# Side-chain swaps in a nanobody against a glyoxalase family protein

The target is a glyoxalase/bleomycin resistance protein/dioxygenase from Actinomycetes.

Target sequence: MTGRWPALFSGWRENVVMVTFKINLLVVYTADLDACGEFYGRLGLRFTRERHGSGPEHLAATLADGSVLELYPARSGVPTGRLRLGLTVDPGTTEPPLPPGCHVLQDPDGRTVDLQVGIR

Starting nanobody, numbered sequentially rather than by an antibody scheme: QVQLQESGGGLVQAGGSLRLSCKASGIILKDYSTTWYRQAPGKERELVALISRSGWILTVDSVKGRFTISRDNVQNTVYLEMNNLKPEDTAVYYCNARELYFSEQYWGQGTQVTVSS

Predicted structure:
């Protein structure tokens, strides 16, 4: 049984079904919490430190749509492996500054971040 | 009372070297992310190099390969070793120590670096 999405371009507004799911939490395990905190913080995420019960210290940032990105230390475990993140930020948000447009970055664990810096 | 004291600035010929120091009192720099910023006259302050608590280093492309940031935890001091200096490196250099994730930060008063042709 094969499910297909409606063709959006050929029936503009006719019977378009939009996926209502969204990612509301992403947890990334890192070999270096401080380095990843600096990297993503410099893109504009504002992290808070959290600890739940006797668990490890980790970082949490709430994105504009209310979803949460968390960074956890991998400790003796395996970090989150190859992951490619697409992020959008307003102009003037990053430090050092990045010009408007698309940028391909690598985080300290070697993950690819496709960063879209807004136009104007 | 927290203080960051920059030193090591001065006048130097192009191609020369300087070593800036940021010595802290009232905090332990090992627990902070330490950043060197610079501001040339009429320009915005810009990040130059950063060393995180774990020792992860970010260096901007314009100075990569010429500037090196390091930390001495015994002396409670962060350094910026600047080699092959160019006139465009002329600026006031500031040390910033930031507690993890921007909840607390401190600034030094700055040290002038002037690179003559």
């Amino acid at each position: 049984m094969t499910g297909r999405w409606p063709a959006l371009f050929s029936g503009w507004r006719e019977n378009v079904v939009m996926v209502t799911f969204k990612i509301n939490l992403l947890v990334v395990y890192t070999a270096d919490l401080d380095a990843c905190g600096e990297f993503y913080g410099r893109l504009g995420l504002r992290f808070t430190r959290e600890r739940h019960g006797s668990g490890p210290e980790h970082l949490a940032a709430t994105l504009a749509d209310g979803s949460v990105l968390e960074l956890y230390p991998a400790r003796s475990g395996v970090p989150t492996g190859r992951l490619r993140l697409g992020l959008t930020v307003d102009p003037g948000t990053t430090e050092p500054p990045l010009p408007p447009g698309c940028h391909v970055l690598q985080d300290p664990d070697g993950r690819t971040v496709d960063l879209q810096v807004g136009i104007r | 009372q927290v203080q960051l004291q920059e030193s090591g600035g001065g006048l130097v010929q192009a191609g020369g070297s300087l070593r800036l120091s940021c010595k802290a009192s009232g905090i332990i720099l090992k627990d902070y992310s330490t950043t060197w910023y610079r501001q040339a006259p009429g320009k915005e302050r810009e990040l130059v190099a950063l060393i995180s608590r774990s020792g992860w280093i970010l260096t901007v492309d314009s100075v990569k390969g010429r500037f090196t940031i390091s930390r001495d935890n015994v002396q409670n001091t962060v350094y910026l070793e600047m080699n092959n200096l160019k006139p465009e490196d002329t600026a006031v250099y500031y040390c910033n120590a930031r507690e993890l994730y921007f909840s607390e930060q401190y600034w030094g008063q700055g040290t002038q670096v002037t690179v003559s042709s």

Every structure and binding outcome here is a computational prediction, not a measurement.

1. Consider Ser33Asn in the binder's CDR1 loop with Tyr101Val in CDR3, a pair predicted to improve binding. Asn33 keeps serine's hydrogen bond to target Glu38 and adds packing against it. Tyr101 lay against target Gly37, Phe47, Arg49 and Leu59 and hydrogen-bonded to the Leu33 backbone, whereas the compact valine sits on the helix at Glu38, Gly41 and Arg42. Binder Glu99 loses its salt bridge to target Arg49, but Leu100 picks up target Thr48 and Leu59, and Ser52 meets target Asp34. This becomes the working design.

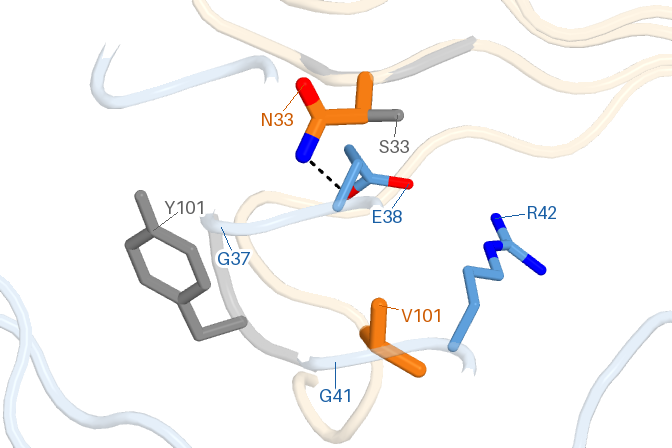
Tyr101Val and Ser33Asn near target Gly37, Glu38, Gly41 and Arg42, with old side chains gray, new ones orange and target residues blue. Throughout, dashed lines are the polar contacts of just the one model drawn; some don't hold up in repeat predictions, and the text doesn't count them.

2. Making Val101Leu and Phe102Gly in the binder's CDR3 is expected to lower affinity sharply. Phe102 covered the target loop at Gly44, Leu45 and Arg46, while glycine, with no side chain, only grazes Arg49. The pose shifts, and Leu101 leaves the helix for target Phe47, Thr48, Arg49 and Leu59. Losing the ring may remove an anchor, though leucine could share the blame.

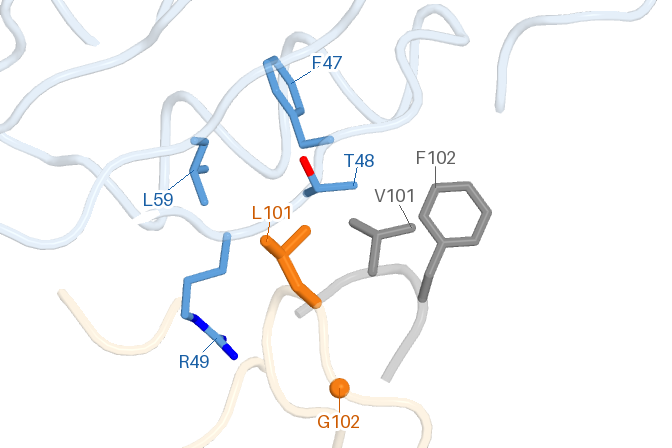
Val101Leu and Phe102Gly with target Phe47, Thr48, Arg49 and Leu59, the old binder overlaid on the new pose.

3. Honestly, the mutant with Leu29Phe in CDR1 and Arg98Ala in CDR3 looks like an improvement in the predictions. Binder position 29 makes no lasting target contact with either side chain. Arg98 sat close to target Arg42, so alanine plausibly relieves repulsion between positive charges, although the swaps were not tested separately. Binder Glu99 also gains a backbone hydrogen bond with target Arg49. Both swaps join the working design.

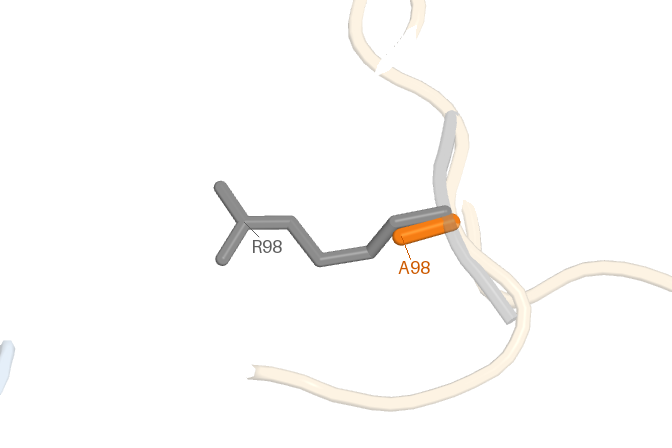
Arg98Ala, with no target residue close enough to draw.

4. Take Arg53Gln in CDR2 with Phe102Leu in CDR3, which the model expects to worsen binding greatly. No reliable pose emerges, leaving only the old contacts to reason from. Arg53 packed against target Asp34 and formed a salt bridge that neutral glutamine cannot make. Leucine stays hydrophobic but lacks the flat face that Phe102 laid on the target's Gly44 to Arg46 loop.

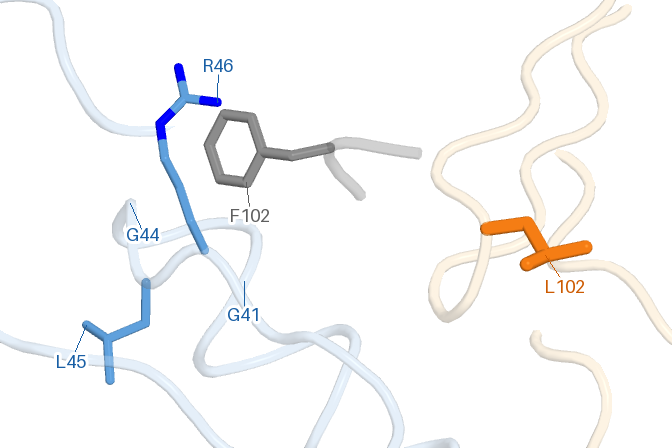
Phe102Leu overlaid on the earlier pose, with target Gly41, Gly44, Leu45 and Arg46.

5. Asn33Pro and Val101Trp in the binder are expected to lower affinity. Proline still packs against target Glu38 but cannot donate a hydrogen bond. Tryptophan finds no stable contact, perhaps because it is too bulky for valine's place on the helix. Binder Glu99 trades its backbone hydrogen bond with target Arg49 for a salt bridge, while Leu100 loses target Thr48 and Ser54 loses a backbone hydrogen bond with target Asp34.

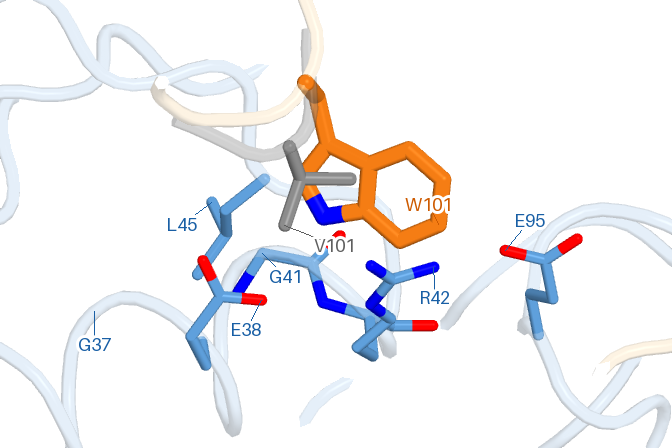
Val101Trp with target Gly37, Glu38, Gly41, Arg42, Leu45 and Glu95.

6. The mutant with Leu100Phe and Val101Phe looks like a big step backward in the predictions, and its placement is uncertain. Binder Leu100 rested on the target's strands at Thr48, Arg49 and Leu59, with Val101 on the helix. Adjacent aromatic rings may be more than this part of CDR3 can fit against those surfaces.

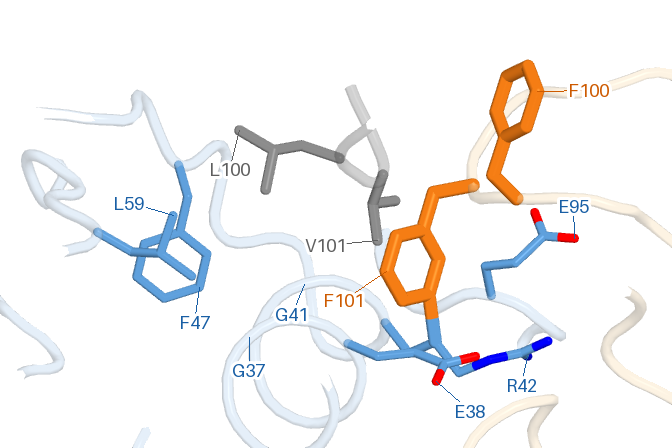
Leu100Phe and Val101Phe with target Gly37, Glu38, Gly41, Arg42, Phe47, Leu59 and Glu95.

7. Consider Asn33Asp with Val101Pro, a combination predicted to weaken binding severely. The model cannot settle on a pose. Aspartate replaces an amide that hydrogen-bonded to target Glu38 with a negative charge that would likely repel it. Proline is close to valine in size, but its restricted backbone may keep CDR3 from sitting on the target helix.

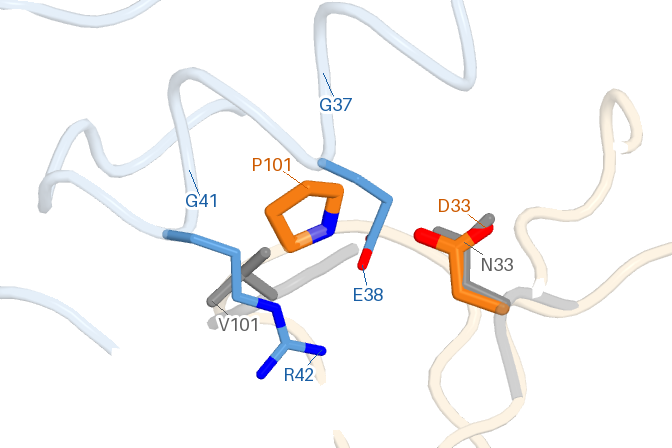
Asn33Asp and Val101Pro overlaid on the earlier pose, with target Gly37, Glu38, Gly41 and Arg42.

8. Leu50Arg in the binder's CDR2, together with Val101Leu, is expected to cut affinity heavily, with no dependable pose. Leu50 packed against target Arg42, so arginine here would probably bring positive charges together. Leucine at 101 also featured in mutant 2 and may be too long for valine's spot, but neither mutant tests it alone.

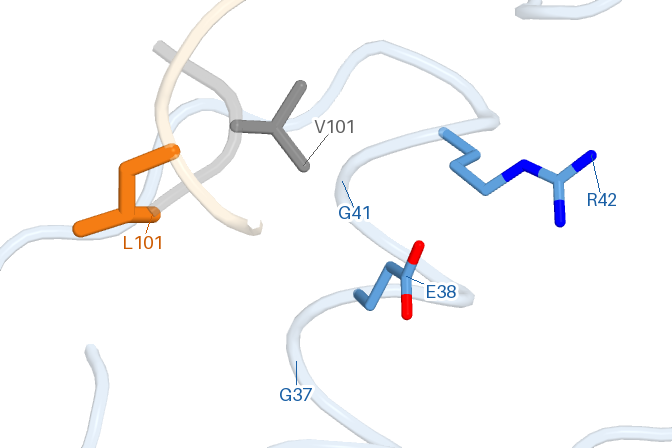
Val101Leu with target Gly37, Glu38, Gly41 and Arg42.

9. The mutant with Asn33Ala in CDR1 and Ile57Thr in CDR2 looks like a step forward in predicted binding. Alanine gives up the hydrogen bond to target Glu38 but keeps the packing, and binder Leu50 now reaches Glu38 too. Position 57 has no consistent target contact before or after. Backbone hydrogen bonds from binder Ser54 to target Asp34 and binder Glu99 to target Arg49 disappear, so the contacts do not readily explain the gain. Both swaps enter the working design.

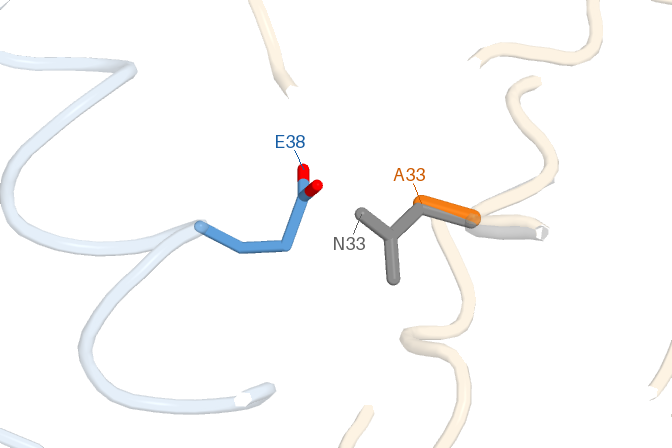
Asn33Ala beside target Glu38.

10. Now take Ser54Tyr in CDR2 with Phe102Asp in CDR3, which is predicted to make binding much worse. The nanobody adopts a different pose. Ser54 hydrogen-bonded to target Asp32 and packed on Asp34, while tyrosine lies across Asp34, Ala35 and Glu38 without that bond. Asp102 holds no contact, suggesting that a small charged group is a poor substitute for a ring on the target's Gly44 to Arg46 loop.

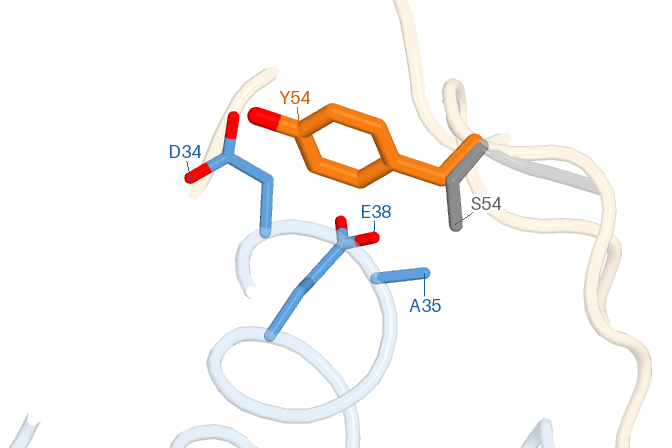
Ser54Tyr with target Asp34, Ala35 and Glu38, the old binder overlaid on the new pose.

11. Arg53Tyr and Val101Gln in the binder are expected to lower affinity substantially, and the predicted pose is unreliable. Tyrosine has no positive charge to pair with target Asp34. Glutamine puts a longer, polar side chain where valine nestled against target Gly41 and its neighbors. Either change could account for the loss.

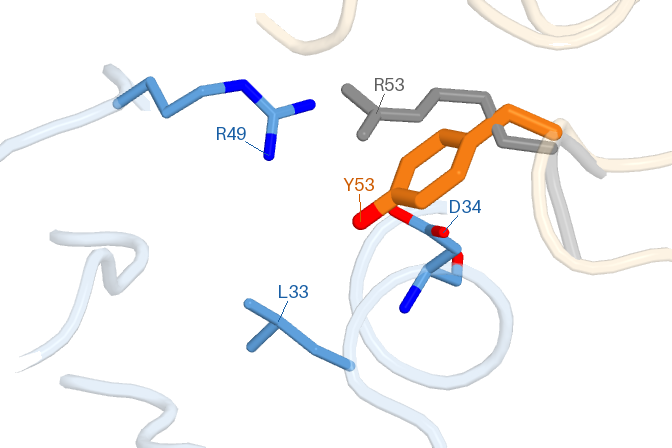
Arg53Tyr overlaid on the earlier pose, with target Leu33, Asp34 and Arg49.

12. Honestly, the mutant with Ala33Gln in CDR1 and Ser52Asp in CDR2 looks like a major setback in the model, which finds no convincing pose. Ser52 packed against target Asp34, so aspartate would place one acid beside another. Glutamine could in principle hydrogen-bond to target Glu38, but it needs much more room than the alanine that packed there.

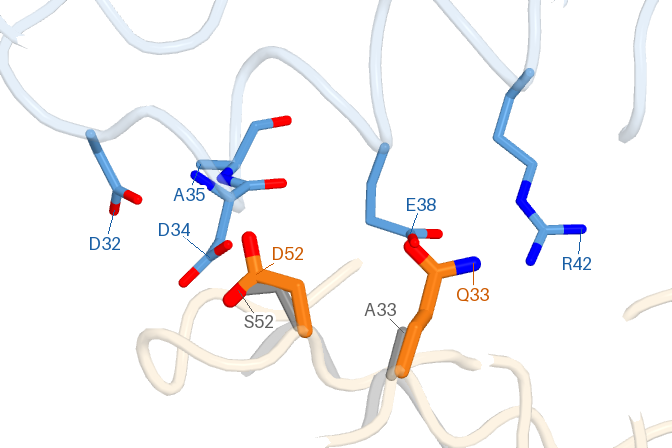
Ala33Gln and Ser52Asp overlaid on the earlier pose, with target Asp32, Asp34, Ala35, Glu38 and Arg42.

13. Consider Arg53Leu in CDR2 with Glu99Met in CDR3, a pair predicted to worsen binding markedly. Again the placement is uncertain. Binder Glu99 only brushed target Glu38 and Arg49, so methionine has little direct contact to disrupt. Leucine removes the positive charge near target Arg49 but also forfeits the salt bridge to Asp34, which may well matter more.

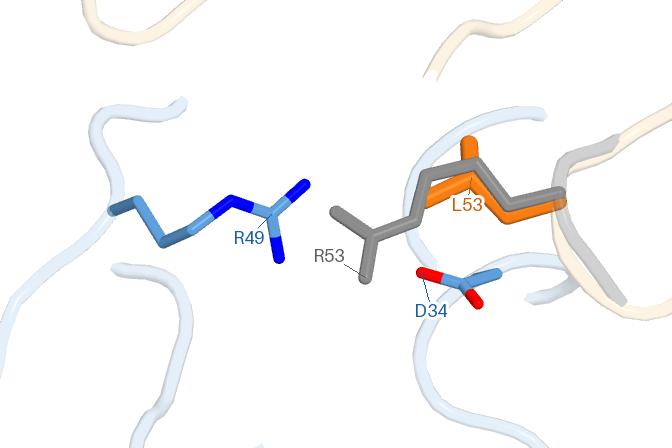
Arg53Leu overlaid on the earlier pose, with target Asp34 and Arg49.

14. Ser54Gly and Phe102Tyr in the binder are expected to reduce affinity. Tyrosine preserves the packing on target Gly44, Leu45 and Arg46, consistent with that loop suiting an aromatic ring. Glycine loses serine's hydrogen bond to target Asp32 and makes only glancing contact with Asp34. That is the more visible loss, though tyrosine's added hydroxyl could also carry a cost.

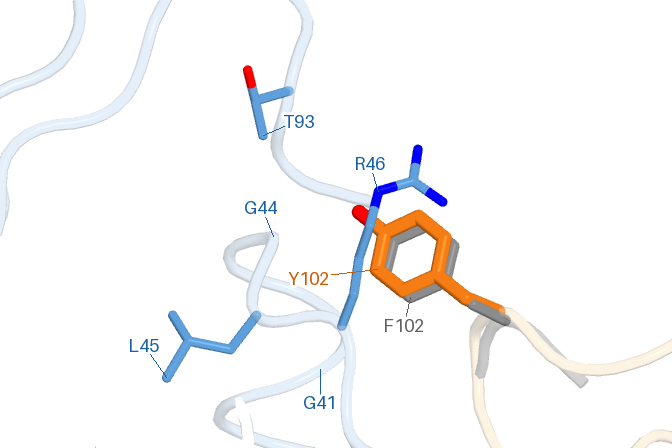
Phe102Tyr with target Gly41, Gly44, Leu45, Arg46 and Thr93.

15. The CDR2 mutant with Arg53Lys and Trp56Tyr looks like a large step backward in predicted binding, with no trustworthy pose. Trp56 spanned target Ala35, Glu38, Phe39 and Pro108, a partly hydrophobic patch that tyrosine's smaller ring may not fill. Lysine keeps the positive charge but lacks arginine's broad guanidinium group for pairing with target Asp34.

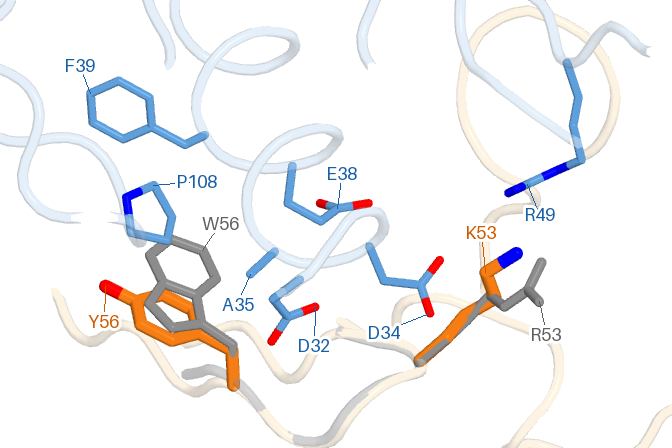
Arg53Lys and Trp56Tyr overlaid on the earlier pose, with target Asp32, Asp34, Ala35, Glu38, Phe39, Arg49 and Pro108.

16. Consider Arg53Lys with Ser54Gly, which is predicted to weaken binding. Lys53 packs on target Asp34 without forming the salt bridge, and remains near the like-charged Arg49. Gly54 only skims target Asp32 and Asp34, without serine's hydrogen bond. Binder Leu47 also loses target Arg42, and Ser52 loses target Asp34. Because a pose survives with lysine here, Trp56Tyr may have driven the larger loss in mutant 15.

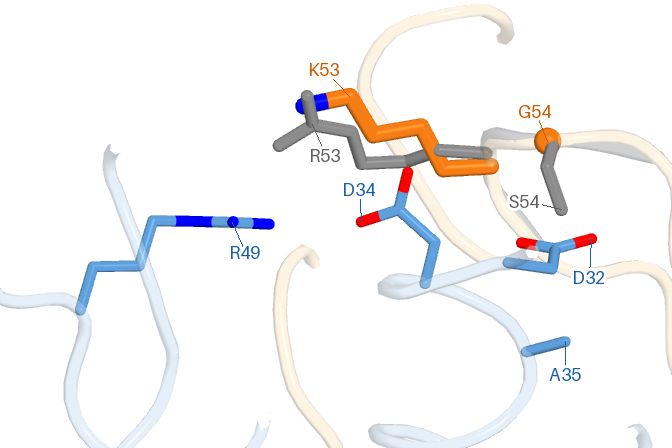
Arg53Lys and Ser54Gly with target Asp32, Asp34, Ala35 and Arg49.

The best design overall is mutant 9, which differs from the start by Leu29Phe, Ser33Ala, Ile57Thr, Arg98Ala and Tyr101Val. It is predicted to bind far better than the starting nanobody, with a confidently modelled interface.

Final sequence: QVQLQESGGGLVQAGGSLRLSCKASGIIFKDYATTWYRQAPGKERELVALISRSGWTLTVDSVKGRFTISRDNVQNTVYLEMNNLKPEDTAVYYCNAAELVFSEQYWGQGTQVTVSS

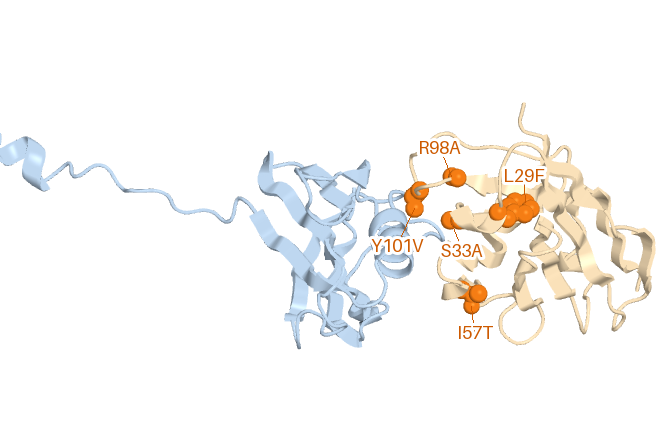
The whole final complex, with the target pale blue, the binder pale orange and side chains that differ from the start as orange spheres.

So what does this target want? Since the swaps came in pairs, preferences at single positions are inferences. In CDR2, the predictions favor Arg53 for its salt bridge to target Asp34, small polar serines at 52 and 54 beside that acidic patch, and a broad Trp56 across target Ala35, Glu38, Phe39 and Pro108. Binder Leu50 supplies uncharged packing on target Glu38 and Arg42, and position 33 seems to need only a small, neutral side chain against Glu38.

In CDR3, they favor Leu100 on the target's strands, compact Val101 on its helix and aromatic Phe102 on its Gly44 to Arg46 loop. Residues that were never swapped complete the interface: binder Thr35 hydrogen-bonds to target Arg42, Tyr37 and Leu47 engage target Arg42 and Glu95, and Val60 rests on target Pro96.

The predictions argue against acids at binder positions 33 and 52, arginine at 50 or 98 near target Arg42, and longer or bulkier side chains at 101. They also discourage giving up Arg53, the Ser54 hydroxyl or the rings of Trp56 and Phe102.